# Side-chain substitutions in a nanobody against D-aminoacyl-tRNA deacylase

The surface this nanobody covered on bacterial D-aminoacyl-tRNA deacylase was a stretch of β-strand with neighboring helices and loops. All structures here were computed, so every effect on binding is a prediction as well.

Target sequence: MKALVQRVSEASVSVNGQIVGQIAAGLLVYVGLEKADQDADLEWLGRKVLGMRVFADEAGKMNLPLGERGLLLVSQFTHTGDLRRGQRPGFDSAMSVSQARIWWPRVISFFQTRHHQVATGEFQADMKVASINDGPATFWLDSYSRTADKSFSASSFDNP

Starting nanobody: QVQLVESGGGSVQAGGSLRLSCAASGNVSSLRVMGWFRQGPGKEREGVASILTGSGKTYYTDSVKGRFTISQDNAKNTIYLQMNSLKPEDTAMYFCAGSLIYYEGDIIESLFDYWGRGTQVTVSS

Numbering runs sequentially along each chain and follows no antibody scheme. Most starting contacts came from the nanobody's CDR3 loop, which lay along the target's strand at Phe139 to Leu141. Each design was built on the current lead, the best sequence up to that point, and compared with it.

## 1. Ser110 to Glu

The nanobody's Ser110, in CDR3, rested against target Arg53 and hydrogen-bonded to its backbone. Putting Glu there was expected to hurt, and it was not kept. The model found no reliable placement for the complex. An acid beside an arginine looks attractive on paper, but proximity does not guarantee the geometry for a salt bridge.

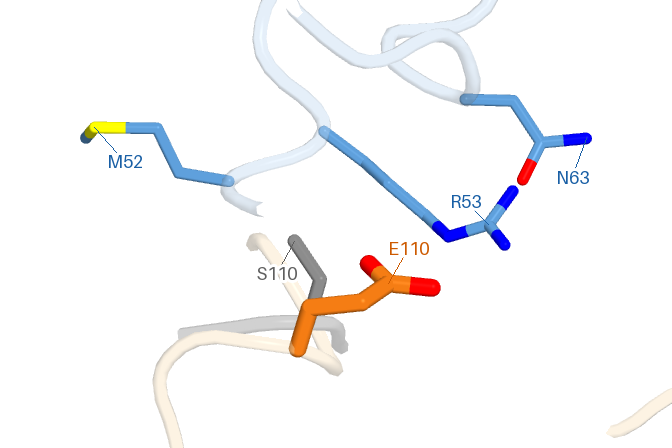
Ser110 to Glu near target Met52, Arg53 and Asn63, with the old side chain gray, the new one orange and target residues blue. Throughout, dashed lines are the polar contacts of just the one model drawn; the text goes by what most predictions agree on, which may be fewer bonds.

## 2. Ser110 to Gly

Gly removed the hydroxyl that Ser110 offered to the backbone of target Arg53. Predicted binding stayed about level, so Ser remained. Gly only grazed Arg53 and the nanobody shifted, losing some CDR3 packing while its framework Glu44 gained a salt bridge to target Lys61. Gains and losses may have canceled.

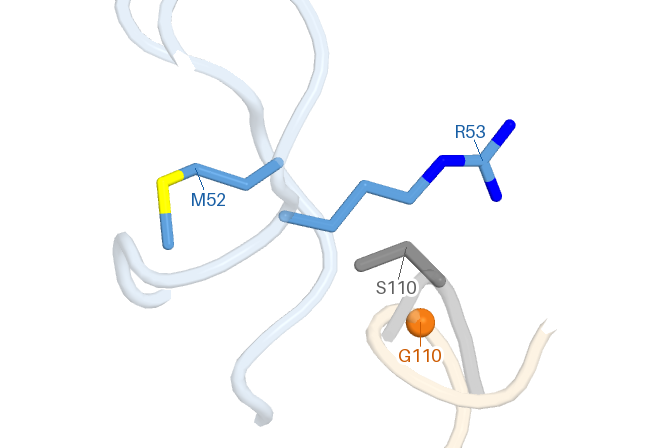
Ser110 to Gly beside target Met52 and Arg53.

## 3. Tyr103 to Trp

Tyr103, also in CDR3, lay against the target's Phe139. With Trp in its place, the design was predicted to bind more tightly and became the current lead. Trp kept that contact, while the nanobody's Ile108 also reached Phe139 and its Asp106 reached target Met62. The broader ring probably filled this hydrophobic patch better and settled the surrounding loop.

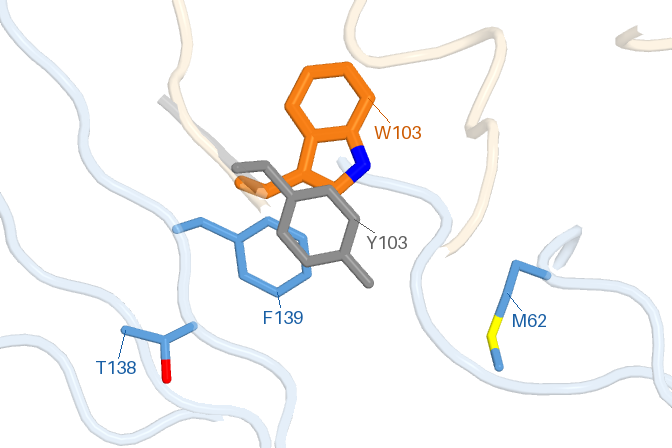
Tyr103 to Trp with target Met62, Thr138 and Phe139.

## 4. Tyr102 to Trp

The neighboring Tyr102 leaned on target Trp140, and their backbones shared a hydrogen bond. Trp here was expected to hurt badly and was dropped. No dependable pose emerged. Perhaps the larger ring could not fit while the backbones stayed paired.

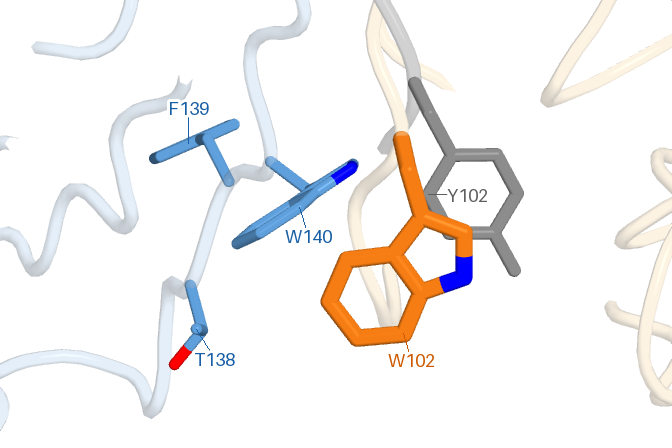
Tyr102 to Trp along target Thr138, Phe139 and Trp140.

## 5. Asp113 to His

In CDR3, Asp113 formed a salt bridge with Lys48 on a target helix. The His variant was predicted to bind far more weakly, and Asp stayed. The complex could not be modeled with confidence. His carries no negative charge, so losing the partner for Lys48 was the likely cause.

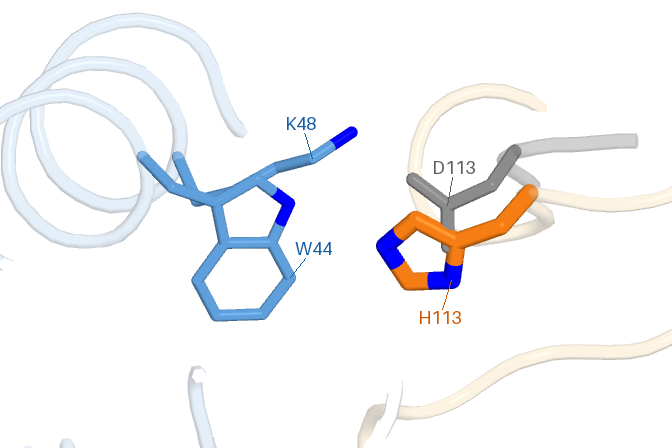
Asp113 to His near target Trp44 and Lys48.

## 6. Arg32 to His, Tyr102 to Lys and Ser110 to Ala

Arg32, in CDR1, only brushed target Asp142 and Ser145, while Tyr102 held Trp140 and Ser110 held Arg53. Together, the substitutions made little predicted difference and were not adopted. His32 hydrogen-bonded to Ser145, Lys102 kept both the backbone bond and the packing on Trp140, and Ala110 touched Arg53 without a hydrogen bond. Position 102 apparently could do without a ring, although opposing effects may have been hidden in the combination.

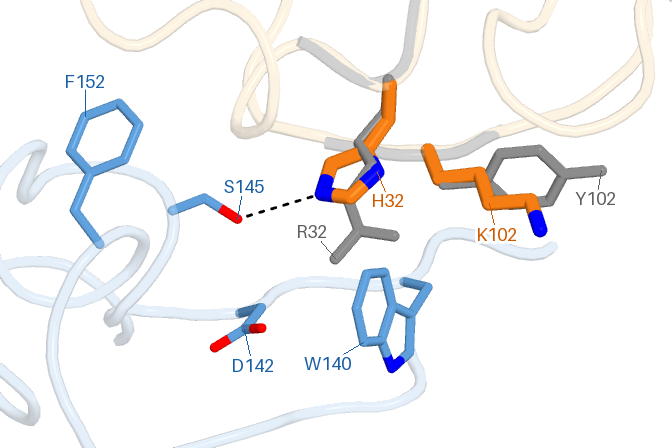
Arg32 to His and Tyr102 to Lys near target Trp140, Asp142, Ser145 and Phe152.

## 7. Tyr102 to Asn

This design changed only Tyr102, the nanobody's backbone partner for target Trp140. Weaker binding was predicted with Asn, leaving the lead unchanged. The backbone bond survived, but the packing on Trp140 disappeared. A short polar amide may have been a poor neighbor for that ring.

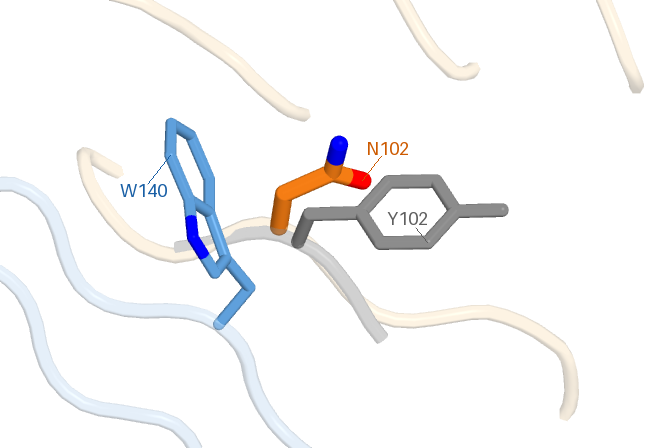
Tyr102 to Asn beside target Trp140.

## 8. Ile101 to Ser

The lead's Ile101, in CDR3, nestled against target Lys48 and Leu141. Ser was expected to hurt severely and was discarded. It gave no trustworthy pose. A small hydroxyl side chain probably could not replace the hydrophobic bulk between the target's helix and strand.

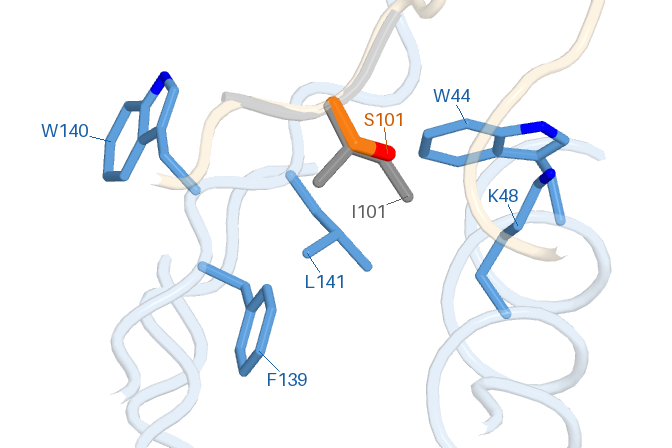
Ile101 to Ser, laid onto the earlier design's pose, among target Trp44, Lys48, Phe139, Trp140 and Leu141.

## 9. Leu100 to Asp

Leu100, early in CDR3, covered target Trp44, Ser145 and Arg146. The Asp design was predicted to bind more weakly and was set aside. The pose moved, and Asp lost Trp44 while only skimming the other two. A carboxylate likely suited that aromatic surface poorly, even with Arg146 nearby.

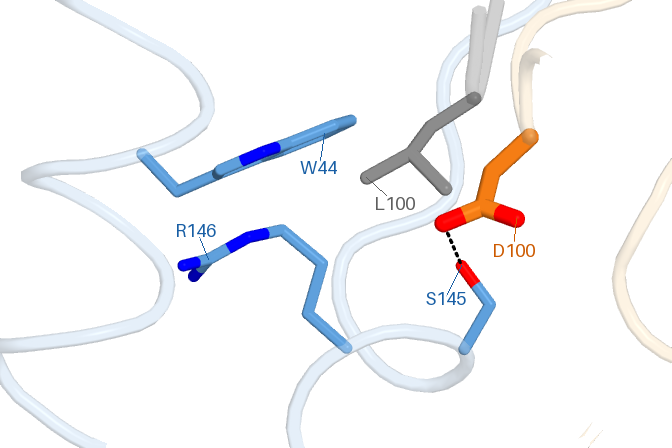
Leu100 to Asp near target Trp44, Ser145 and Arg146.

## 10. Val28 to Ile, Arg32 to Lys and Tyr102 to Gly

In the lead's CDR1, Val28 had no consistent target contact and Arg32 grazed Asp142 and Ser145, while Tyr102 paired with Trp140. This combination was expected to help, and all three substitutions entered the current lead.

Ile28 still had no stable contact, Lys32 brushed Ser145, and Gly102 kept just the backbone bond. The nanobody shifted, so that its Glu44 formed a salt bridge with target Lys61 and its Leu111 reached Val54, while its Asp106 left Met62. The new seating may explain the gain, but no single substitution can take the credit.

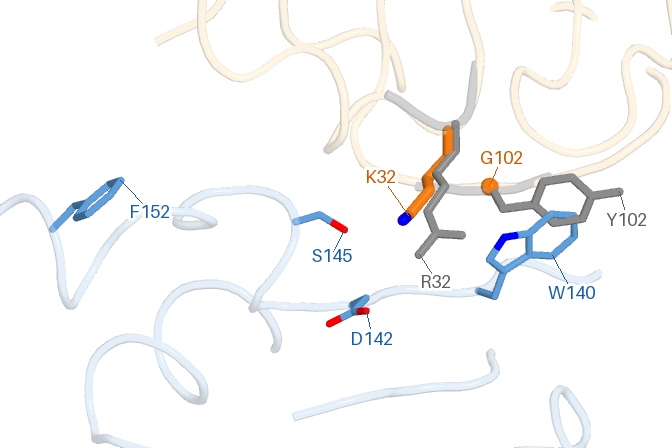
Tyr102 to Gly and Arg32 to Lys near target Trp140, Asp142, Ser145 and Phe152.

## 11. Leu100 to Trp

The nanobody's Leu100 now rested on target Trp44 and Arg146. Swapping in Trp left predicted binding essentially unchanged, so Leu stayed. In a shifted pose, Trp covered both residues plus Ser145, and the nanobody's Ile101 and Ser110 picked up contacts with Met52 and Met62, respectively. The site seemed to have room for a large ring without rewarding it.

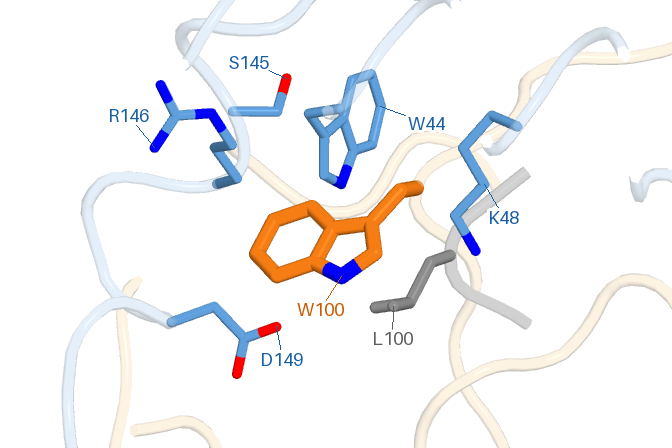
Leu100 to Trp among target Trp44, Lys48, Ser145, Arg146 and Asp149.

## 12. Asn27 to Tyr, Trp103 to Ile and Ser110 to Gln

Asn27, in CDR1, touched target Ala148, while Trp103 lay on Phe139 and Ser110 bonded to Arg53. Much weaker binding was predicted for this set, and none of it was carried forward. No convincing complex was obtained. Losing the ring at 103 was a plausible cause, given design 3, but it was not tested alone.

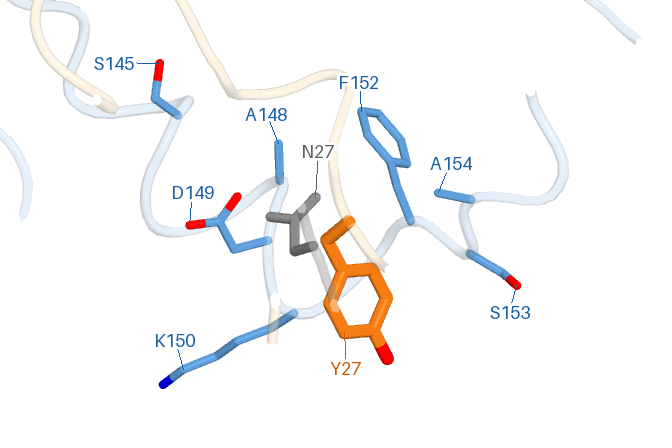
Asn27 to Tyr near target Ser145, Ala148, Asp149, Lys150 and Phe152.

## 13. Asn27 to Asp

Here Asn27, which sat against target Ala148, was the only residue changed. Asp was predicted to bind more tightly, making this design the current lead. It only lightly touched Thr147 and Ala148, while the nanobody's distant Ser110 gained a hydrogen bond to the backbone of target Met62. The local contacts did not explain the improvement.

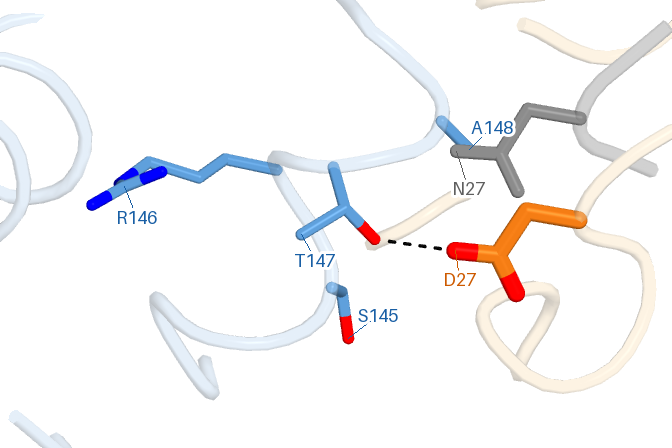
Asn27 to Asp beside target Ser145, Arg146, Thr147 and Ala148.

## 14. Leu100 to Ile

In this lead, Leu100 packed against target Trp44 alone. Its isomer Ile was expected to hurt and was not retained. Ile added Ser145 and Arg146, but the pose shifted: the nanobody's Ile101 traded Phe139 for Lys48, and its Ser110 lost the bond to Met62. Branching next to the backbone may have pushed the loop out of position.

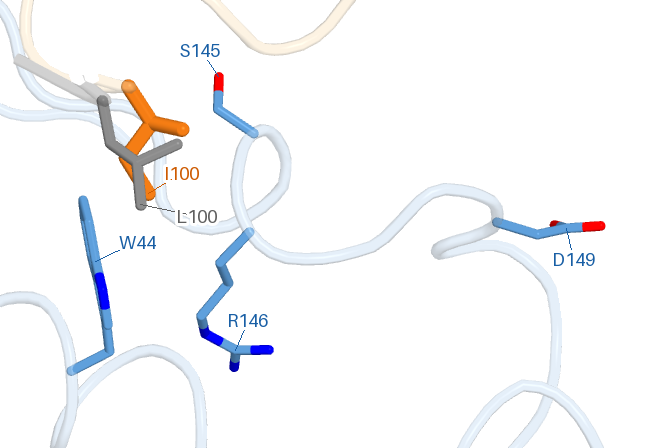
Leu100 to Ile near target Trp44, Ser145, Arg146 and Asp149.

## 15. Leu100 to His, Trp103 to Ile and Ser110 to Glu

These CDR3 residues contacted target Trp44, Phe139 and the Arg53/Met62 backbone, respectively. Replacing them together was expected to hurt greatly, and the lead stood. The model could not settle on a pose. Glu110 had already been unfavorable alone, and Ile103 had appeared in design 12, so His100 could not be judged separately.

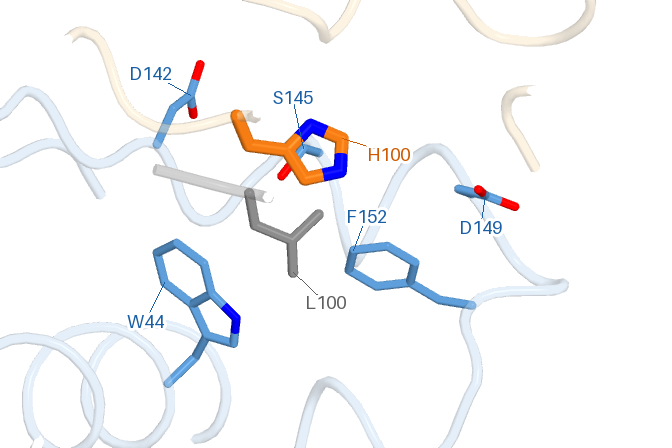
Leu100 to His near target Trp44, Asp142, Ser145, Asp149 and Phe152.

## 16. Ser110 to Gln

The lead's Ser110 lay against target Arg53 and hydrogen-bonded to the backbones of Arg53 and Met62. With Gln, predicted binding hardly moved, and Ser was retained. Gln bonded to Arg53 and Asn63, while the nanobody gained some packing elsewhere and lost the contact between its Leu111 and target Met52. Since Gln is about the size of Glu, the trouble in design 1 probably came from charge more than length.

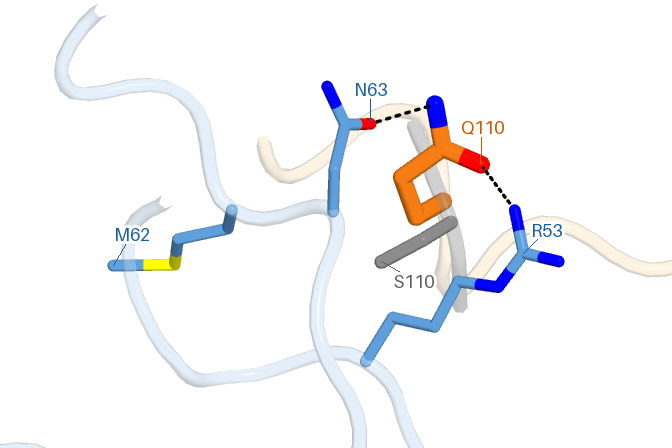
Ser110 to Gln with target Arg53, Met62 and Asn63.

## What this target wants from a binder

Design 13 was the best overall, carrying Asn27 to Asp, Val28 to Ile, Arg32 to Lys, Tyr102 to Gly and Tyr103 to Trp. It was predicted to bind far more tightly than the starting nanobody, with moderate confidence in the modeled interface.

Final nanobody: QVQLVESGGGSVQAGGSLRLSCAASGDISSLKVMGWFRQGPGKEREGVASILTGSGKTYYTDSVKGRFTISQDNAKNTIYLQMNSLKPEDTAMYFCAGSLIGWEGDIIESLFDYWGRGTQVTVSS

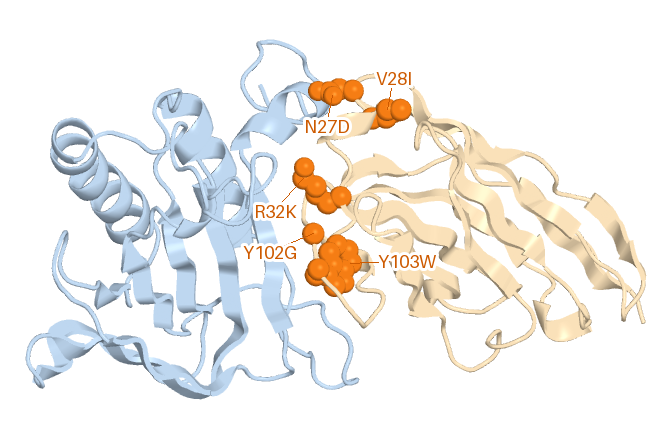
The whole final complex, with the target pale blue, the nanobody pale orange and side chains that differ from the start as orange spheres.

The predictions favored a CDR3 that covered target Phe139 and its surroundings with hydrophobic side chains: Ile101, Trp103, Ile108 and Leu111, the last two untested by substitution. Trp44 of the target was best met by Leu or Trp at binder position 100. Position 102 kept its backbone bond to target Trp140 in every confidently modeled design, and Gly served there in combination with the CDR1 changes.

Around that core, the predictions favored Asp113 opposite target Lys48 and, for unclear reasons, Asp27. Framework Glu44 added a modeled salt bridge to target Lys61. Position 110 tolerated several uncharged residues.

The substitutions predicted to hurt on their own were Asp or Ile at 100, Ser at 101, Trp or Asn at 102, Glu at 110 and His at 113. Both combinations containing Ile103 also fared very poorly, so the predictions favored keeping an aromatic ring against the target's Phe139.